Editing a minibinder against a HicB-like antitoxin

The target is the HicB-like antitoxin of toxin-antitoxin system domain-containing protein from Synergistales.

Target sequence: MKRGKDVRVYPALLSEEGTYVNVRFPDLPGCVTFGEGYADAIVSARDALGGHLLCLEEDRDPLPVPTPVGKLRPEEGEVTVLIDVRLDTLRKEESQKSVSKNVTIPRWLNELALEAHVNFSSTLQEALRERLGV

Starting binder sequence: DASRVRLRARVRRDPDTGRLIIRNDDTGAEVEAERTNDASAAGTWPVFQFTFDGETYELRLPPSAEPSSHPVRVFRRR

This is the structural model for those sequences.
Amino acid sequence: MKRGKDVRVYPALLSEEGTYVNVRFPDLPGCVTFGEGYADAIVSARDALGGHLLCLEEDRDPLPVPTPVGKLRPEEGEVTVLIDVRLDTLRKEESQKSVSKNVTIPRWLNELALEAHVNFSSTLQEALRERLGV
Amino acid sequence: DASRVRLRARVRRDPDTGRLIIRNDDTGAEVEAERTNDASAAGTWPVFQFTFDGETYELRLPPSAEPSSHPVRVFRRR
């Protein structure tokens, strides 16, 4: 059965400090960022929220339940903004990133592979796909 | 503009020193962050700086925040 969109919405509290707008998420105490002005801060907030939620998932931590806007207790000068992210889209983007791996192979094998113009990355990916059945 | 480069990182407190340790999630490198402002005034957030690969980044934390081994921070390069 096809699942629906995986949209998550959390309130953010924005506050001005000089030329910056600071951002915090009351439900995610470590999720912080800032921008130059509100528009930039909102863009940064969405990026920070998405990254934070992906890290929680990678660490197998539960995603907190968002606090309803009416129950928030903003500090003086804080403005409430609802920030949404699509976790299904973000997971796909993250999974498509290439990562570097440091490997060690015998010198003789390396020299033969170089002489044969082997593409190490594609060879490794093929072997992994076969072993994992993907 | 290089000032808008974002870094995927985590923050924790070193249990021995109480200082902030920043881990670059893309590379696994870790550095200590240095507090750069006096945040005693109301409405002012503590600011920390740290450097990866010759680039300096800035983290602004609300006074009530408790760093943990989980959070991802989006930082701006200065």
């Amino acid at each position: 059965m096809k699942r629906g969109k995986d949209v998550r919405v959390y309130p953010a509290l924005l506050s001005e400090e000089g030329t910056y707008v600071n951002v915090r998420f009351p439900d995610l105490p470590g999720c912080v960022t800032f921008g130059e002005g509100y528009a930039d801060a909102i863009v940064s907030a969405r990026d920070a929220l998405g990254g934070h939620l992906l890290c929680l998932e990678e660490d197998r931590d539960p995603l907190p339940v968002p606090t309803p806007v009416g129950k928030l207790r903003p500090e003086e000068g804080e403005v409430t903004v609802l920030i949404d992210v699509r976790l299904d889209t973000l997971r796909k983007e993250e999974s498509q990133k290439s990562v570097s791996k440091n490997v060690t192979i015998p010198r003789w094998l390396n020299e033969l592979a170089l002489e044969a113009h082997v593409n190490f990355s594609s060879t490794l990916q093929e072997a992994l796909r076969e072993r994992l059945g993907v | 503009d290089a000032s808008r480069v974002r870094l995927r990182a985590r923050v924790r407190r070193d249990p021995d020193t109480g200082r902030l340790i920043i881990r670059n999630d893309d590379t696994g490198a870790e550095v200590e962050a240095e507090r750069t402002n006096d945040a005693s005034a109301a409405g002012t957030w503590p600011v920390f700086q740290f450097t990866f690969d010759g680039e300096t980044y800035e983290l602004r934390l609300p006074p009530s925040a408790e760093p943990s081994s989980h959070p991802v921070r989006v930082f701006r390069r200065r």

Every structure and binding effect here is a computed estimate, and none has been measured.

1. What does R8W/E58K/R60K do to the starting design, the first baseline? On the binder's strands, R8 pairs with target E58 and E94, binder E58 grazes target F34, and R60 contacts target E17, N22 and F34. Prediction: Binding is essentially unchanged, and the baseline stays. The pose shifts, W8 meets target G51, K58 rests on F34, and K60 keeps the arginine's partners. New packing may offset the lost salt bridges.

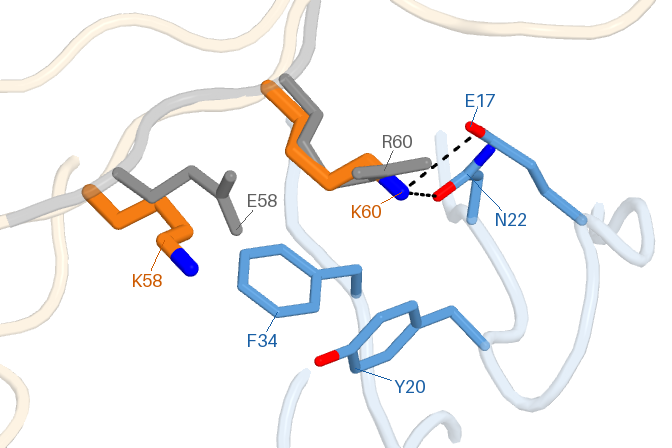
Binder R60K and E58K, with old side chains gray, new ones orange, and target E17, Y20, N22 and F34 blue. Here and below, any dashes link polar atoms that lie close in one sampled model; some don't hold up in repeat predictions, and the text doesn't count them.

2. How does R10S/R60K fare, given that binder strand residues R10 and R60 form salt bridges with target D59 and E17, respectively? Prediction: The predicted effect is neutral, so neither edit is kept. S10 loses D59 while K60 still reaches E17, suggesting that the R10 bridge is dispensable here.

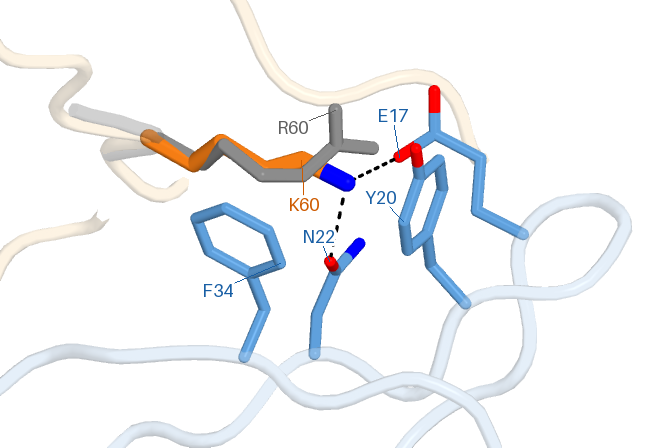
Binder R60K beside target E17, Y20, N22 and F34.

3. What follows from H70V/V72I in the binder's sixth strand, where H70 has no lasting contact and V72 skims target G30? Prediction: The variant matches the baseline in silico and is set aside. Both new side chains lie against G30, which apparently adds little.

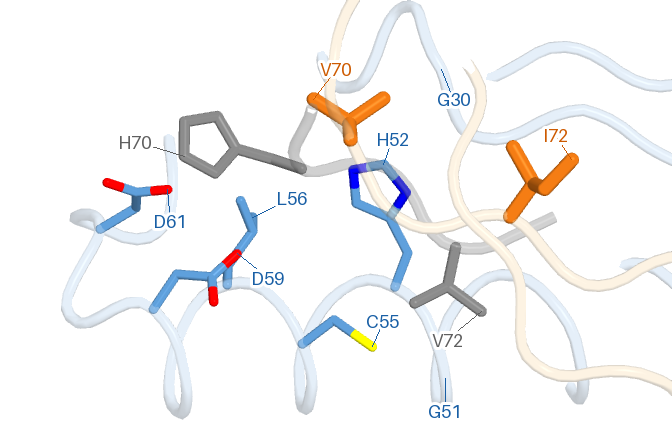
Binder V72I and H70V near target G30, H52 and C55.

4. What about the strand edits R60E/R73A? Binder R60 pairs with target E17, while R73 brushes target G30, V32 and H52. Prediction: The edits are predicted to weaken binding greatly and are dropped. The binder cannot be placed reliably, possibly because E60 repels E17, though R73A may contribute.

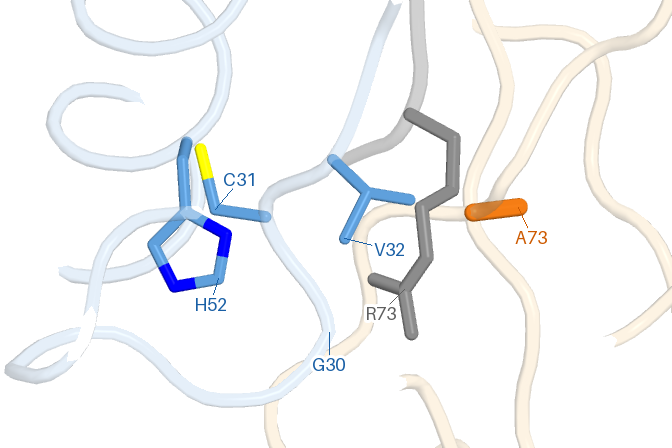
Binder R73A with target G30, C31, V32 and H52.

5. How does D25R/V74L compare? Binder loop residue D25 just reaches target C55, and strand residue V74 has no regular partner. Prediction: This pair is predicted to strengthen binding and enters the baseline. R25 lies against C55 and forms salt bridges with target E58 and D59, while L74 stays unengaged. Swapping a negative charge for a positive one beside this acidic helix is the likely reason.

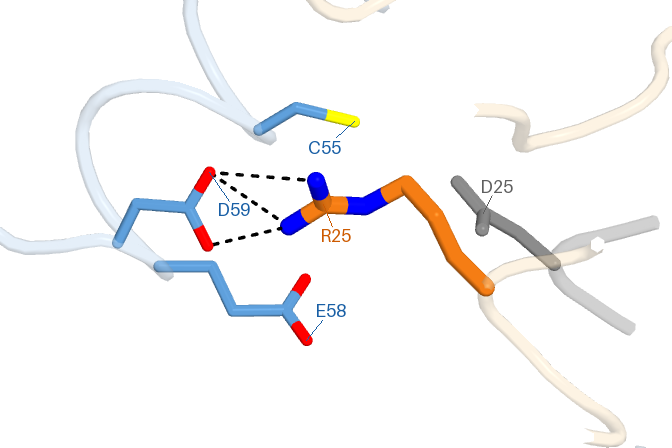
Binder D25R beside target C55, E58 and D59.

6. What happens with R60E/P62R/F75L? Binder R60 pairs with target E17, loop residue P62 rests on target R24 and V32, and strand residue F75 meets target S44. Prediction: The variant is predicted to destabilize the complex severely and is discarded. No dependable pose emerges. Like charges may repel, E60 near E17 and R62 near R24, but neither edit is tested alone.

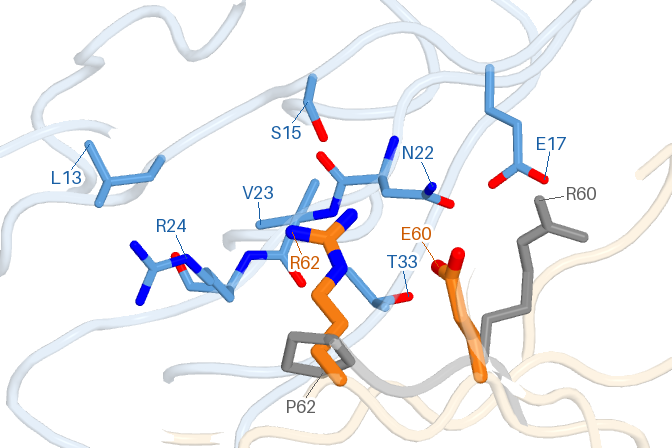
Binder R60E and P62R, overlaid on the earlier design's pose, with target E17, N22 and R24.

7. What does R10Y/T27H/W45V change? Binder R10 pairs with target D59. In the binder's loops, T27 grazes target S100, and W45 covers target N22, V23 and R24 while making a backbone hydrogen bond to E17. Prediction: The variant underperforms in silico and is dropped. The pose shifts, V45 and H27 hold no contacts, and Y10 hardly reaches D59. Since variant 2 tolerates losing R10, the missing tryptophan ring is the likelier cause.

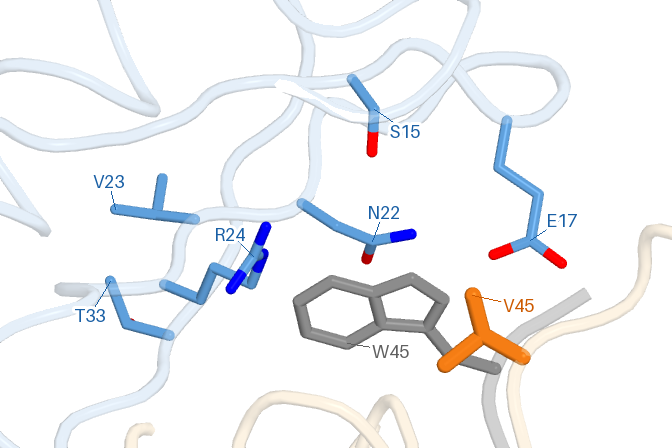
Binder W45V with target E17, N22, V23 and R24.

8. How does T44R/P71R/R73V fare? Binder loop residue T44 touches target E17. On the sixth strand, P71 contacts target H52 and C55, and R73 meets target A48 and G51. Prediction: The edits are predicted to boost binding, and all three carry forward. R44 gains a salt bridge with E17, a plausible contributor, since R71 and V73 make only glancing contacts in this model.

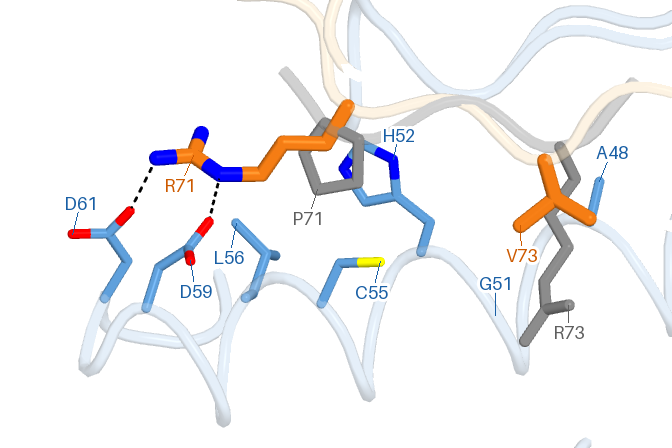
Binder P71R and R73V near target A48, G51, H52 and C55.

9. What follows from the loop edits R25T/R44K, where binder R25 bridges to target E58 and D59, and R44 to target E17? Prediction: The predicted effect is negative, so both arginines stay. T25 loses contact, and K44 touches E17 without a salt bridge. Lost charge pairing at either site could be responsible.

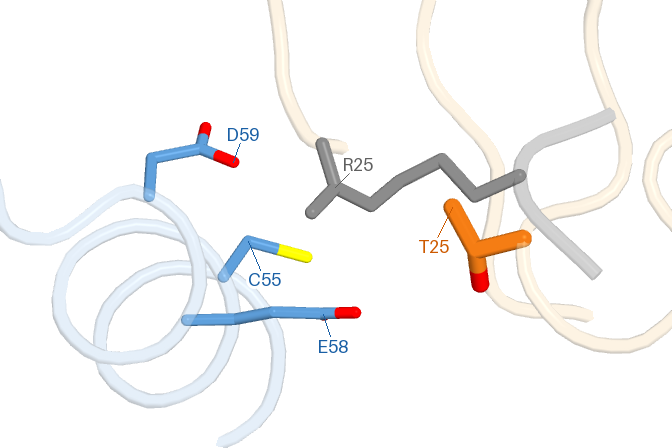
Binder R25T beside target C55, E58 and D59.

10. What does E32T/F75R/R76A do, when binder strand residues E32 and F75 and loop residue R76 currently have no persistent target contact? Prediction: The variant is predicted to stabilize the complex and becomes the baseline. R75 forms a salt bridge with target D40 and a hydrogen bond with S44, partners that binder R4 gives up. T32 and A76 remain unengaged, so R75 seems the likeliest contributor.

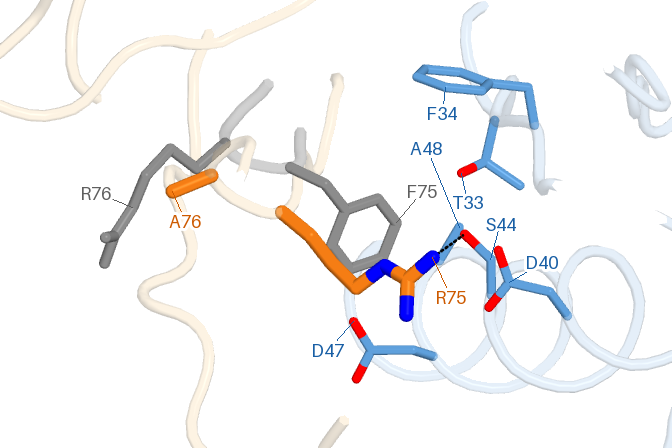
Binder F75R and R76A near target F34, D40, S44 and D47.

11. What about T36S/P46A, at two binder loop positions without regular target partners? Prediction: The pair is predicted to diminish binding and is dropped. Neither new residue engages the target, so direct contacts offer no explanation. Binder W45 loses its backbone hydrogen bond to target E17, perhaps because the neighbouring proline helps shape that loop.

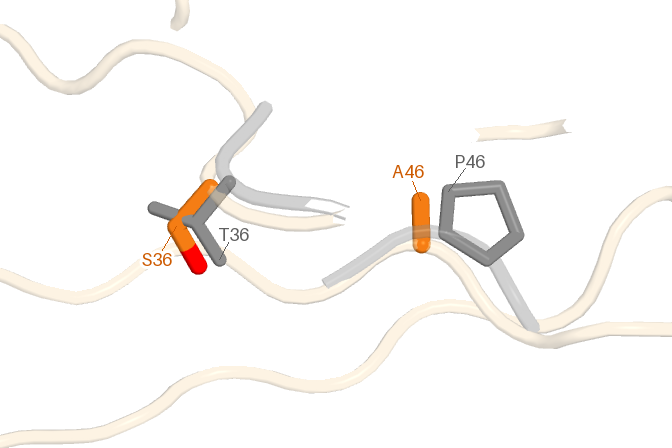
Binder T36S and P46A, with no target residue close enough to draw.

12. How does V5P/A65F/R77L compare, with all three binder loop positions initially lacking stable contacts? Prediction: Binding stays about level, and the baseline stands. F65 skims target P29 and G30, and L77 skims F34, probably too lightly to matter. Binder R75 switches from target D40 to D47.

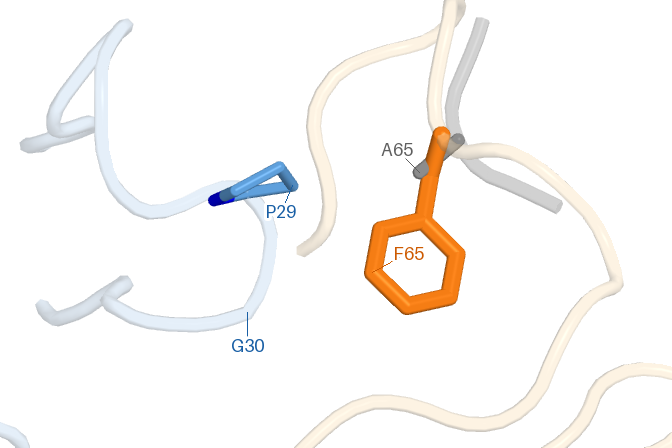
Binder A65F beside target P29 and G30.

13. What happens with R25P/R60K? Binder R25 bonds to the backbone of target C55 and bridges to E58 and D59, while R60 pairs with target E17. Prediction: The predicted effect is strongly negative, and neither edit is kept. P25 loses all three partners, whereas K60 retains E17. Because variants 1 and 2 tolerate R60K, the likely cause is proline, which removes the charge and may distort the loop.

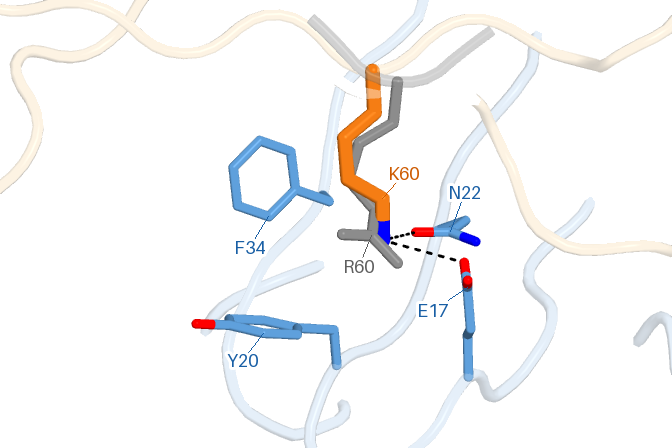
Binder R60K with target E17, Y20, N22 and F34.

14. What do the strand edits R6T/R71N change? Binder R6 pairs with target D47 but sits near the like-charged K97. Binder R71 now contacts target H52, C55 and L56 and bridges to D59 and D61. Prediction: The variant roughly ties in silico and is set aside. T6 disengages, and N71 keeps only C55. Those bridges may contribute little, or relief from K97 repulsion may compensate.

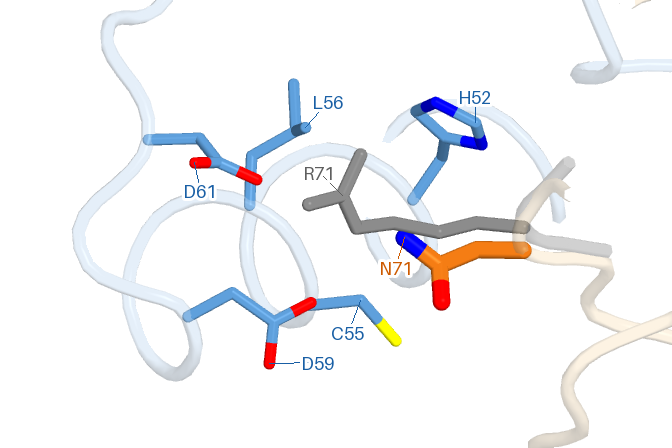
Binder R71N near target H52, C55, D59 and D61.

15. How does R8M/R25E/L59I fare? Binder R8 pairs with target E58 and E94, R25 pairs with target E58 and D59, and strand residue L59 grazes target V32. Prediction: The edits are predicted to weaken binding sharply and are discarded. The pose shifts, M8 meets target G51, I59 rests on V32, and E25 has no lasting partner. Trading two positive charges for a negative one probably suits this acidic patch poorly.

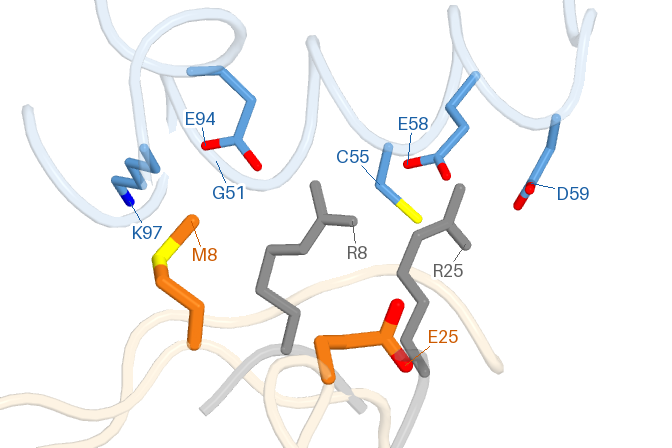
Binder R8M and R25E near target G51, E58, D59 and E94.

16. What follows from H70F/R71Y, where binder H70 lies on target P29 and G30, and R71 contacts target H52, C55, L56, D59 and D61? Prediction: Little change in binding is expected, and the baseline remains. F70 keeps G30, while Y71 retains the arginine's partners. Its hydrogen bonds to D59 and D61 may stand in for the salt bridges.

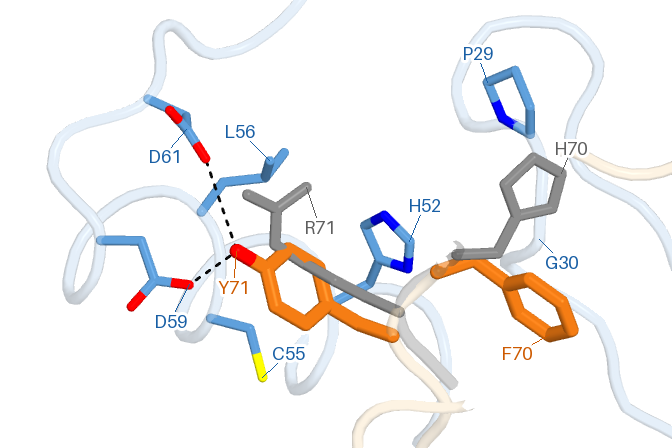
Binder R71Y and H70F with target P29, G30, H52, D59 and D61.

17. What about the strand edits E58L/R71I/V73W? Binder E58 touches target F34, R71 bridges to target D59 and D61, and V73 rests on target G51. Prediction: This variant underperforms in silico and is dropped. L58 keeps F34, I71 meets only target H52 and C55, and W73 spreads over target D47, A48 and G51. Variant 14 tolerates losing the R71 bridges, so the bulk of W73 or the loss of binder E58 may matter.

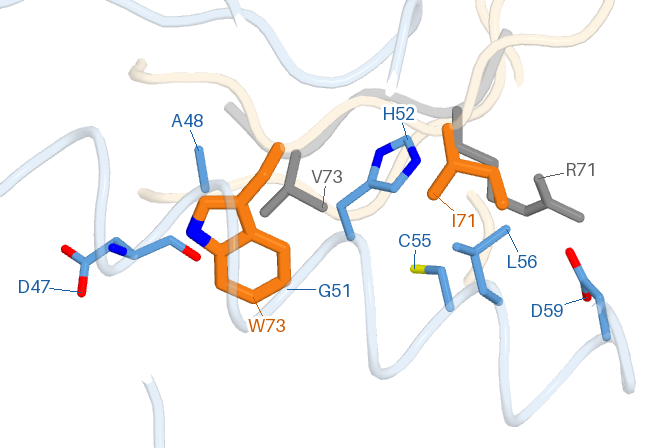
Binder R71I and V73W near target D47, A48, G51, H52 and C55.

18. What does R10M/R71K/V72R do? On the binder's strands, R10 pairs with target D59, R71 with target D59 and D61, and V72 brushes target G30. Prediction: The edits are predicted to diminish binding greatly and are not kept. M10 disengages, K71 preserves both bridges, and R72 bonds to the G30 backbone. These contacts do not explain so large a drop, although arginine may fit poorly at position 72.

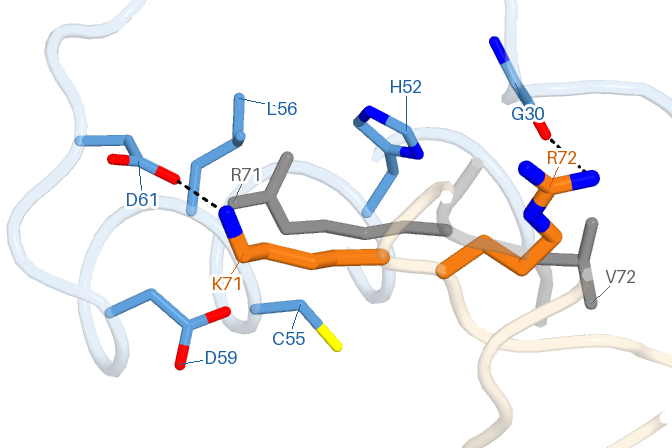
Binder R71K and V72R with target G30, H52, D59 and D61.

The best design is variant 10, which far outperforms the start in silico and carries D25R/E32T/T44R/P71R/R73V/V74L/F75R/R76A.

Final binder sequence: DASRVRLRARVRRDPDTGRLIIRNRDTGAEVTAERTNDASAAGRWPVFQFTFDGETYELRLPPSAEPSSHRVVLRARR

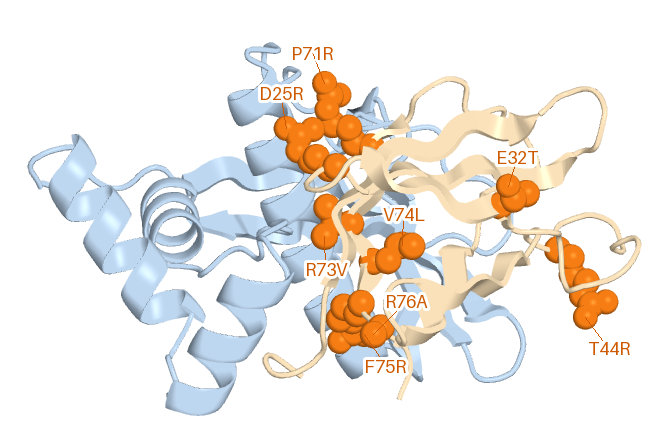
The whole final complex, with the target pale blue, the binder pale orange, and side chains that differ from the start as orange spheres.

The predictions favor a binder that meets the target's acidic patches with long, positively charged side chains. The best-supported case is arginine at binder position 25, facing target C55, E58 and D59. Around target E17, they favor arginine at binder position 44 and arginine or lysine at 60, while binder R75 suits target D40 and S44. Packing appears to call for a broad aromatic ring at binder position 45, against target N22, V23 and R24, with binder P62 resting nearby on R24 and V32.

Binder positions 6, 8, 10 and 71 look more permissive, since each loses its salt bridges in some variant with no net predicted cost. The predictions disfavor variants with acidic residues at binder positions 25 or 60, proline at 25, or a small side chain replacing W45, and they suggest care with P46, arginine at 72 and bulk at 73. Extra hydrophobic contact around target G30 brings no evident gain. Every variant combines edits, so these preferences for individual positions remain inferences.